Substitutions in a minibinder against a Cytophagales DinB superfamily protein

The target is a DinB superfamily protein from Cytophagales.

Target sequence: MQNELPNLALLLQRSFKKNAWHGPSVRESLENLTPELAQKRIPGTHSIIELVAHMTSWRMFVVKRLQGDADFKVSDEANFPAATDWVATLNALEESHTQLMEALKSFPEHKLHETVPNASAPYSFYILLHGIVHHDLYHTGQIMLIRRAEL

Starting binder sequence: MDLKKSAEDLYDIAERMYGPEIFKDREKVEQMAAVLLEMMFDAGPGFKEDLEEFKEYMRRLMQ

Computed backbone of the complex, before any changes:
Amino acid sequence: MQNELPNLALLLQRSFKKNAWHGPSVRESLENLTPELAQKRIPGTHSIIELVAHMTSWRMFVVKRLQGDADFKVSDEANFPAATDWVATLNALEESHTQLMEALKSFPEHKLHETVPNASAPYSFYILLHGIVHHDLYHTGQIMLIRRAEL
Amino acid sequence: MDLKKSAEDLYDIAERMYGPEIFKDREKVEQMAAVLLEMMFDAGPGFKEDLEEFKEYMRRLMQ
């Protein structure tokens, strides 16, 4: 238990901002994107802007669950929201990071290994927090693939 | 949905972050699979079946 929460906070910070151990961070994958490039996709998949909005929705899910909102869900509409304003989409992602770090700072460490209530399957807050890091990195990989295809 | 490709990518991320020993805890692997499937793919009809298939790909990668 000791140091688990601070280590998760460091992991979330690095995976989002920079110096991620595994490759580019979320922010690094979004550097210098124009609104035009943000609309690009690999055919049959989601565009960069849709992926960023999707990541934001799931980051907000984690925020709400850390804050004790056991009934908060990502609706079908919120899973991949219609996103057309790149600046607004980036701002929502950045706000989600601010809120996630604040929620983590306020989270009682003794609850870290408790099961998240009303989740689709039984997982702990510990697993949820590692899960959102993996989720961000997975979609960061998709974003980098789209960018490479468009060079 | 390409469950196999997704499982391989997530395995690679986890191995780089934690080393291969993390995969010896089957319960944690299955919990991680569940949270990631919920986040990355629709939790609509067929989610339970997709989850079992995804868990199987993860288990195969651990061997």

All structures and outcomes here are computed rather than measured, so read every effect on binding as a prediction.

The first variant, p.Ala34Tyr, comes out behind the starting design in the prediction. Ala34 sits in helix 3 of the binder and only grazes the target's Ala121. With tyrosine there, the binder cannot be placed reliably, so there are no new contacts to inspect. A bulky ring may be hard to accommodate beside this target loop.

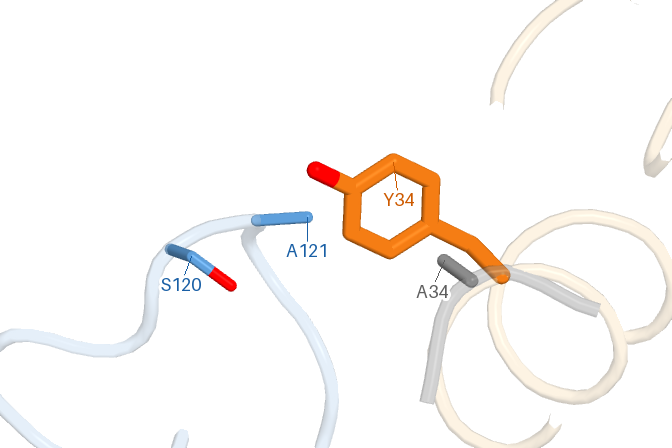
The p.Ala34Tyr site beside target Ser120 and Ala121, with the old side chain in gray, the new one in orange and target residues in blue. These views use one predicted model apiece and draw its polar contacts as dashes; a bond that most other predictions lack is treated as absent in the text.

The pair p.Ala14Gln/p.Val35Asn is disfavored by the calculation. In the starting binder, Ala14 in helix 1 lightly touches target His134, while Val35 in helix 3 rests against target Tyr123 and Leu128. The variant has no dependable bound arrangement. Putting a polar amide against those hydrophobic side chains is plausibly costly, but either substitution could be responsible.

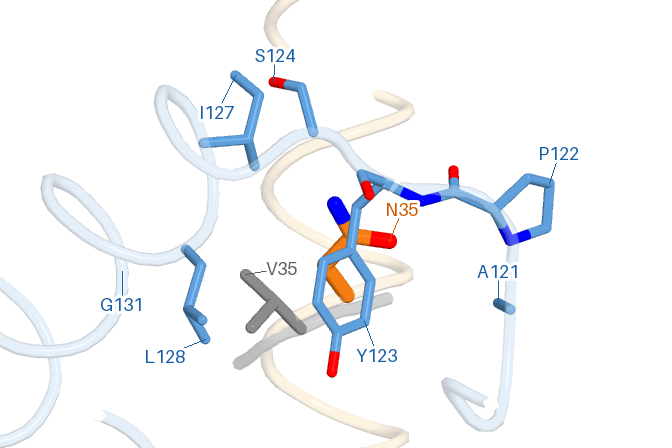
The p.Val35Asn substitution laid onto the earlier design's pose, with target residues including Tyr123, Ile127 and Leu128.

With p.Tyr18Gln/p.Val35Leu, the design ranks lower. Binder Tyr18, in helix 1, normally lies against target His130 and hydrogen bonds to it. Glutamine lacks the ring and has less reach, while leucine at binder position 35 stays hydrophobic but changes size and branching. Either could disturb the fit, though the variant's placement is too uncertain to show how.

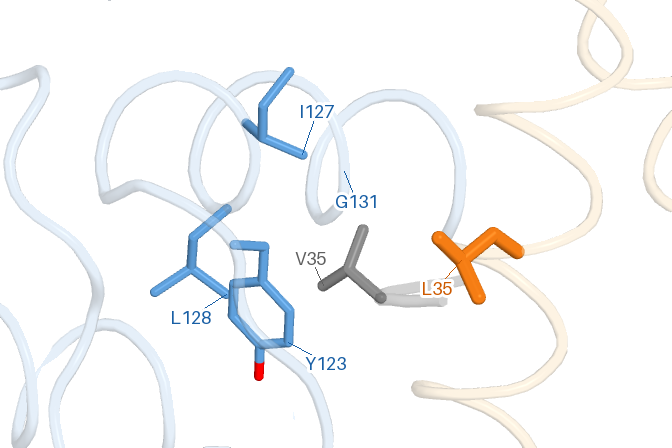
The p.Val35Leu substitution overlaid on the earlier design's pose, near target Tyr123, Ile127, Leu128 and Gly131.

The variant p.Gln31Leu/p.Glu38Arg is a poorer predicted binder. Both original residues make polar contacts from binder helix 3. Gln31 hydrogen bonds to the backbone of target Ser124 and leans on target Tyr123 and Ile127. Binder Glu38 hydrogen bonds to target Ser120 and Tyr123 and touches Trp58. No trustworthy complex emerges, but leucine's side chain cannot hydrogen bond and arginine reverses a charge, so both are suspects.

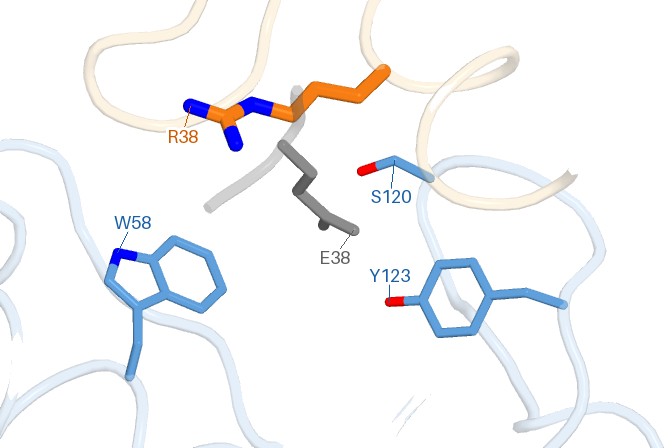
The p.Glu38Arg substitution laid onto the earlier design's pose, beside target Trp58, Ser120 and Tyr123.

On its own, p.Gln31Ile gives a predicted loss. The binder's position becomes uncertain, and here the effect belongs to a single substitution. Isoleucine offers hydrophobic surface but cannot replace the glutamine's hydrogen bond to the target's Ser124 backbone, which suggests that hydrophobic contact alone is not enough at this spot.

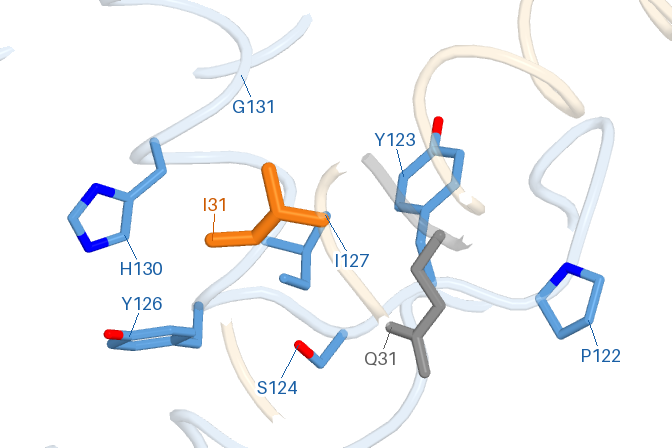
The p.Gln31Ile substitution superimposed on the earlier design's pose, with target residues including Tyr123, Ser124 and Ile127.

Combining p.Gln31Asn/p.Leu36Ser puts the design behind in the prediction. Binder Leu36, in helix 3, originally fits against target Gly131, His134 and His135, and serine would cover much less of that surface. Asparagine keeps an amide at binder position 31 but may be too short to reach the target backbone. The modelled complex is unreliable, and the two effects cannot be separated.

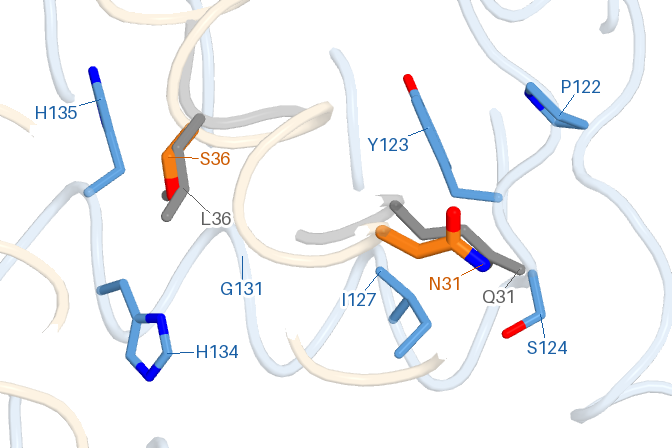
The p.Gln31Asn/p.Leu36Ser sites, with target residues including Ser124, Ile127, Gly131, His134 and His135.

The calculation disfavors p.Val35Lys. A compact hydrophobic side chain against target Tyr123 and Leu128 becomes long and charged, and no convincing bound position results. Burying a charge there is a likely penalty. The earlier asparagine and leucine variants are consistent with a preference for valine, although each carries a second substitution.

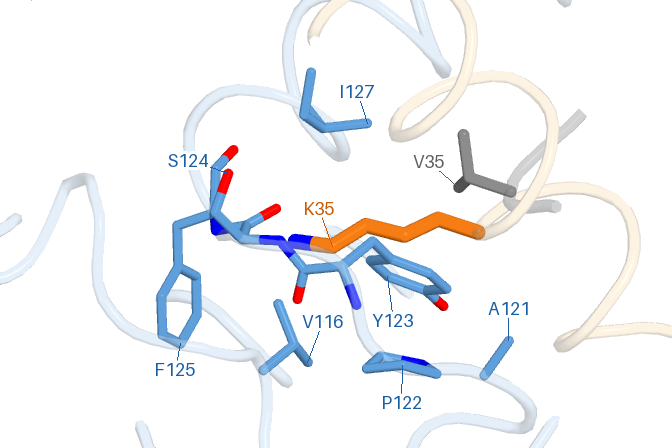
The p.Val35Lys substitution laid onto the earlier design's pose, with target residues including Ala121, Tyr123 and Ile127.

With p.Leu10Val, the ranking is essentially unchanged. Leu10 in binder helix 1 contacts target Tyr138, whereas the valine is modelled with a backbone hydrogen bond to target His134. Binder Met17 also loses touch with target Leu11. A smaller hydrophobic residue seems tolerable here, but the starting sequence remains the best design so far.

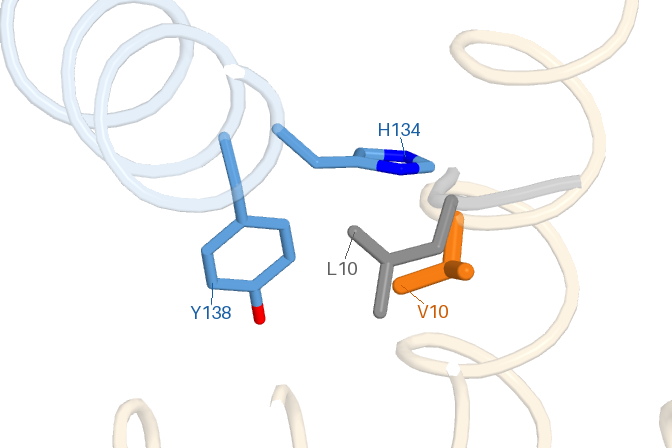
The p.Leu10Val site with target His134 and Tyr138.

The substitution p.Asp42Gly brings a large predicted gain. Asp42 lies in a binder loop and just brushes target Asn79, and the glycine has similarly marginal contact with target Trp58 and Asn79. Elsewhere, binder Met17 gains contact with target Val133 and Leu137, and binder Val35 with target Gly131. Glycine's backbone freedom, or the removal of a charge, may let the helices settle more closely. This variant becomes the best design so far.

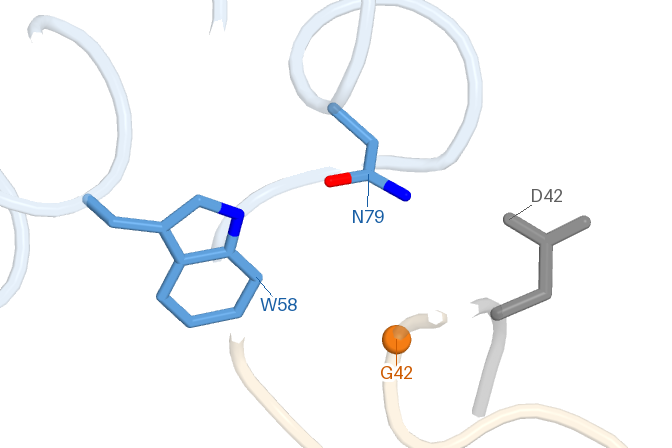
The p.Asp42Gly site with target Trp58 and Asn79.

On that background, p.Met17Val/p.Leu36Phe ranks far higher. Met17 in binder helix 1 reaches target Leu11, Trp21, Val133 and Leu137, while valine only skims Leu137. At binder position 36, leucine lies against target Gly131, His134 and His135, whereas phenylalanine reaches Tyr138. New hydrogen bonds join binder Asp9 to target Tyr138 and binder Tyr18 to target His134, and binder Met40 meets target His139.

Some contacts go too: target Tyr138 loses its hydrogen bond with binder Ser6 and its contact with binder Leu10, and binder Ile13 leaves target Leu137. Aromatic contact with the target's Tyr138 is an appealing explanation for the gain, but neither substitution is tested alone. Both are carried forward with Gly42.

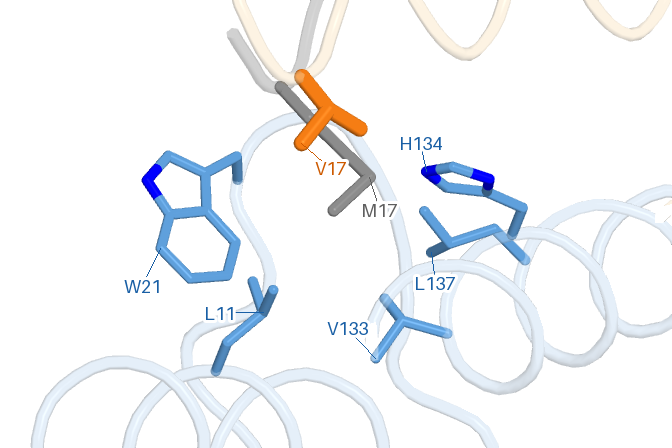
The p.Met17Val site with target Leu11, Trp21, Val133, His134 and Leu137.

Against this new best design so far, p.Lys28Val comes out behind in the prediction. Lys28 in binder helix 3 lies along target Ile127, which the valine hardly reaches. Lysine has a long hydrocarbon stem beneath its charge, and that stem may supply useful contact here.

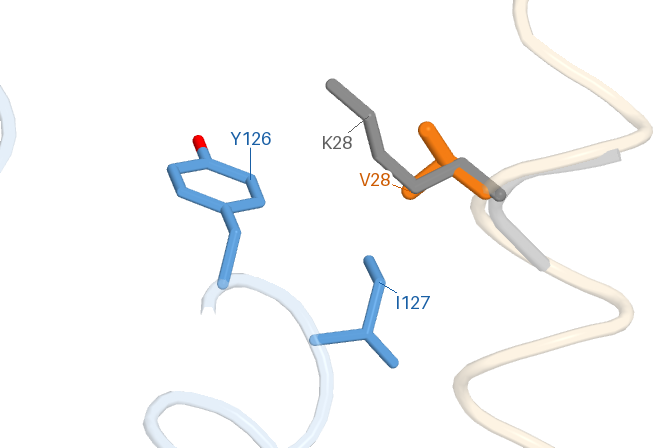
The p.Lys28Val site with target Tyr126 and Ile127.

At the same position, p.Lys28Asp yields a poorer predicted binder. Aspartate still contacts target Ile127, so touching that residue is not sufficient. Binder Ile13 regains target Leu137 and binder Val17 makes a backbone hydrogen bond to target His22, but binder Asp9 loses its bond to target Tyr138 and binder Met39 leaves target Gly131. Together, the two variants suggest that lysine's length, charge or greater helix preference matters.

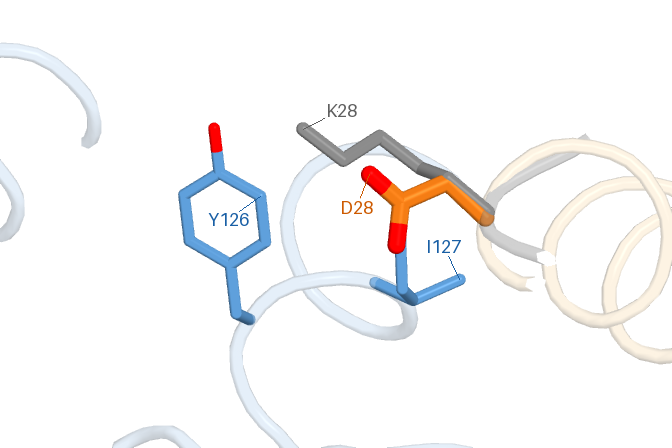
The p.Lys28Asp site with target Tyr126 and Ile127.

Making p.Glu38Asp causes a large predicted loss. The aspartate keeps the charge and the hydrogen bonds to target Ser120 and Tyr123, but it rests on Ser120 and no longer on Trp58. Binder Ile13, Met32 and Val35 pick up contacts, while the bond from binder Asp9 to target Tyr138 disappears. Glutamate's extra methylene probably lets it satisfy the polar partners while also lying against the tryptophan.

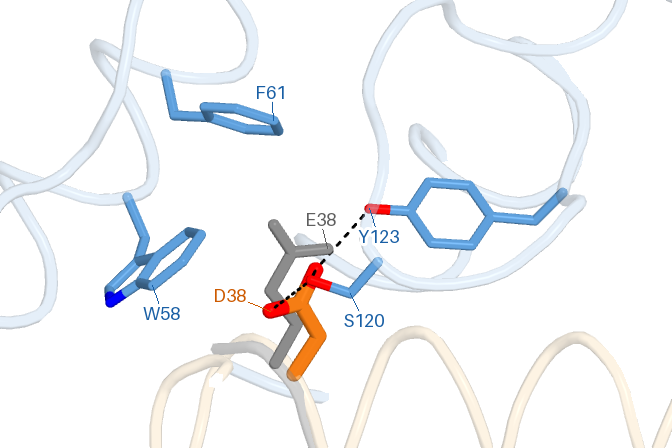
The p.Glu38Asp site with target Trp58, Phe61, Ser120 and Tyr123.

The variant p.Leu10Asp is strongly disfavored by the calculation. In the best design so far, binder Leu10 has only a glancing contact with target His134, yet with aspartate the complex cannot be modelled with confidence. Since valine is tolerated in the starting background, the position may need hydrophobic character, perhaps to support the binder's own fold.

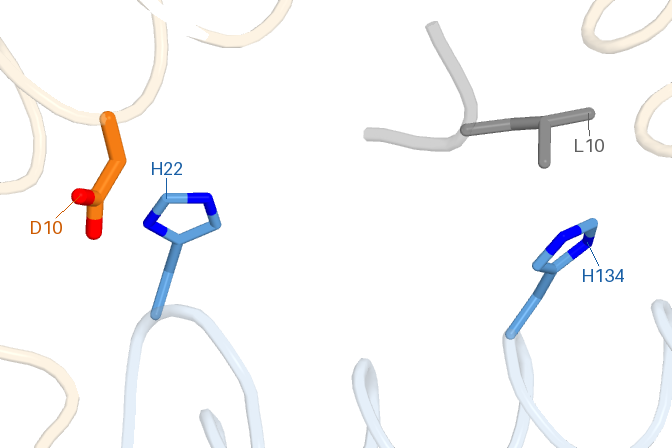
The p.Leu10Asp substitution overlaid on the earlier design's pose, with target His22 and His134.

With p.Ala34Met, the design ranks far lower. Alanine sits at the edge of contact with target Ala121 and Tyr123, while methionine presses against Ala121 and Pro122. Binder Val35 gains target Ile127, but binder Lys28 loses it, and the hydrogen bonds from binder Gln31 to target Ser124 and binder Asp9 to target Tyr138 vanish. As with tyrosine, extra bulk here may keep helix 3 from seating properly.

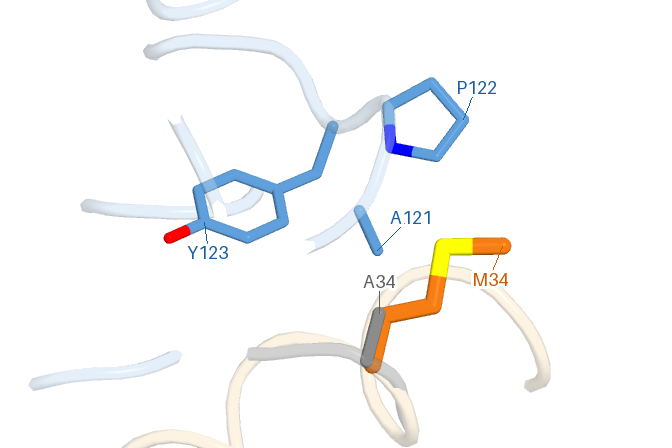
The p.Ala34Met site with target Ala121, Pro122 and Tyr123.

The substitution p.Asp9Leu makes a much poorer predicted binder. Asp9 in binder helix 1 both touches target Tyr138 and hydrogen bonds to it, and leucine keeps only the nonpolar contact. The position may prefer a polar or acidic side chain, although this small change in contacts does not clearly explain so large a loss.

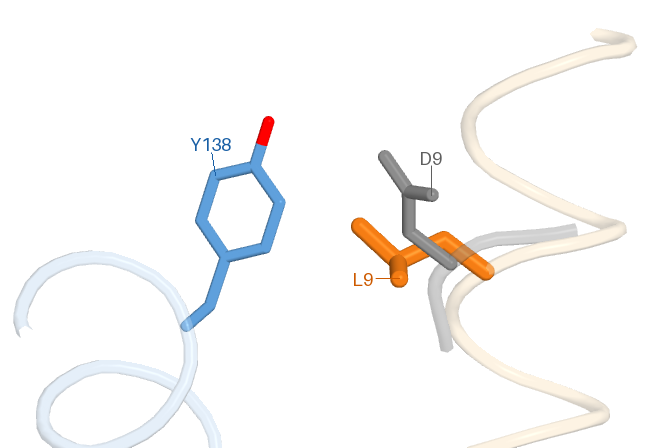
The p.Asp9Leu site with target Tyr138.

The pair p.Met32His/p.Leu51Gln comes out far behind in the prediction. Met32 in binder helix 3 lies against target Ile127 and His134, and histidine keeps those partners and adds His130. Position 51, in binder helix 4, grazes target Ala121 either way. Binder Gln31 gains target Pro122, and binder Asp9 loses its bond to target Tyr138. The contacts offer little explanation, but both substitutions make a hydrophobic position more polar, which could hurt the interface or the fold.

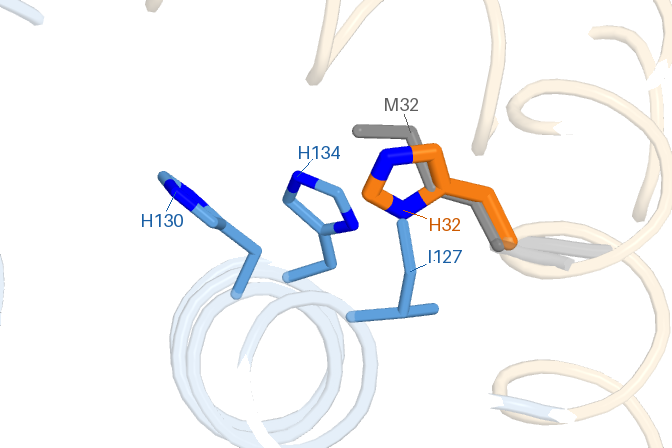
The p.Met32His site with target Ile127, His130 and His134.

The calculation favors p.Ser6Leu. Ser6 in binder helix 1 has no consistent target contact at this stage, whereas leucine reaches target Tyr138, plausibly adding hydrophobic cover to the ring. Binder Met40 also gains contact with target His135 and a backbone hydrogen bond to target Asn79. Binder Asp9 loses its hydrogen bond to target Tyr138 even as the design improves, so that bond appears dispensable here. Leu6 joins the best design so far.

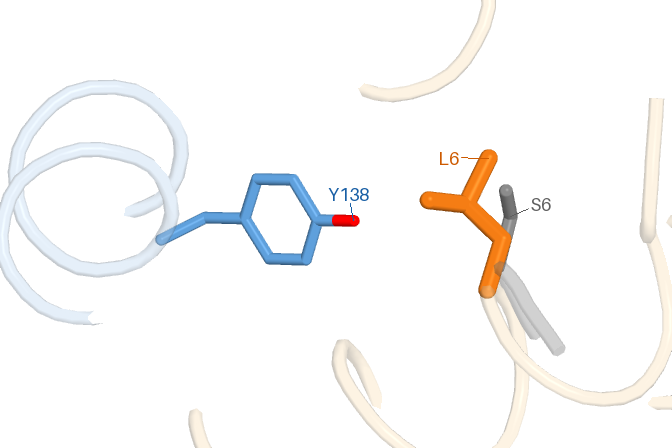
The p.Ser6Leu site with target Tyr138.

Introducing p.Phe36Arg produces a large predicted loss. Phenylalanine contacts target His134 and Tyr138, while arginine retains only Tyr138. Binder Tyr18 loses its hydrogen bond to target His134, and binder Met40 leaves target His135. A flexible, charged side chain is probably a poor replacement for a nonpolar ring among these aromatic residues, and Phe36 stays.

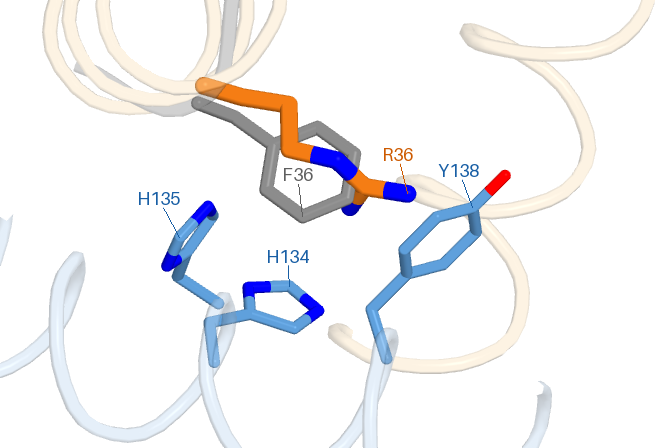
The p.Phe36Arg site with target His134, His135 and Tyr138.

The best design overall carries p.Ser6Leu/p.Met17Val/p.Leu36Phe/p.Asp42Gly. It ranks far higher than the start, and its interface is predicted with confidence.

Final binder sequence: MDLKKLAEDLYDIAERVYGPEIFKDREKVEQMAAVFLEMMFGAGPGFKEDLEEFKEYMRRLMQ

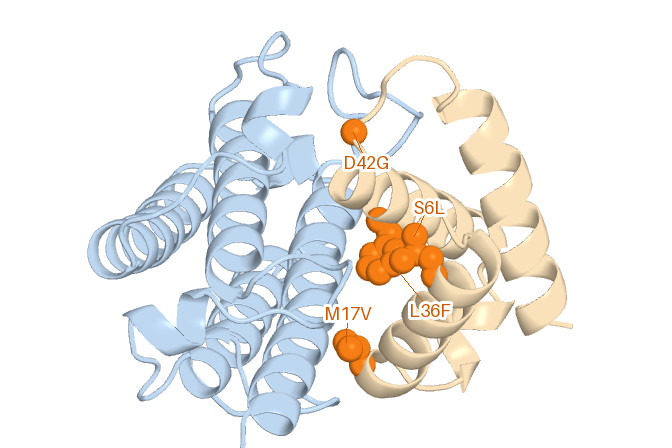
The whole final complex, with the target in pale blue, the binder in pale orange and the side chains that differ from the start as orange spheres.

For this target, the predictions favor a binder that covers the helix running through target Ile127, His134 and Tyr138 with mostly hydrophobic side chains. Binder Leu6, Ile13, Phe36 and Met40 gather around target Tyr138, with binder Asp9 as a polar neighbor, and binder Tyr18 hydrogen bonds to target His130 and His134. Binder Met32 and Val35 cover the end near target Ile127 and Leu128. Binder Met39 lies against target Trp58, Gly131, Ile132 and His135 and makes backbone hydrogen bonds to His54, Trp58 and His135. The binder's Ile13, Met39 and Met40 are never varied, so their roles rest on modelled contacts alone.

Along the target loop from Ser120 to Ser124, the predictions favor precise reach and little bulk. On the binder, that means glutamine at 31 for the bond to the target backbone, alanine at 34, valine at 35, and glutamate at 38 to span the loop and target Trp58. They also favor lysine at binder position 28, a hydrophobic residue at 10 and glycine in the loop at 42, while valine at 17 is supported only together with phenylalanine at 36.

The binder changes to avoid, according to the predictions, are charge at 10, 35 or 36, bulk at 34, a shorter side chain at 28 or 38, and a hydrophobic replacement for Asp9 or Gln31.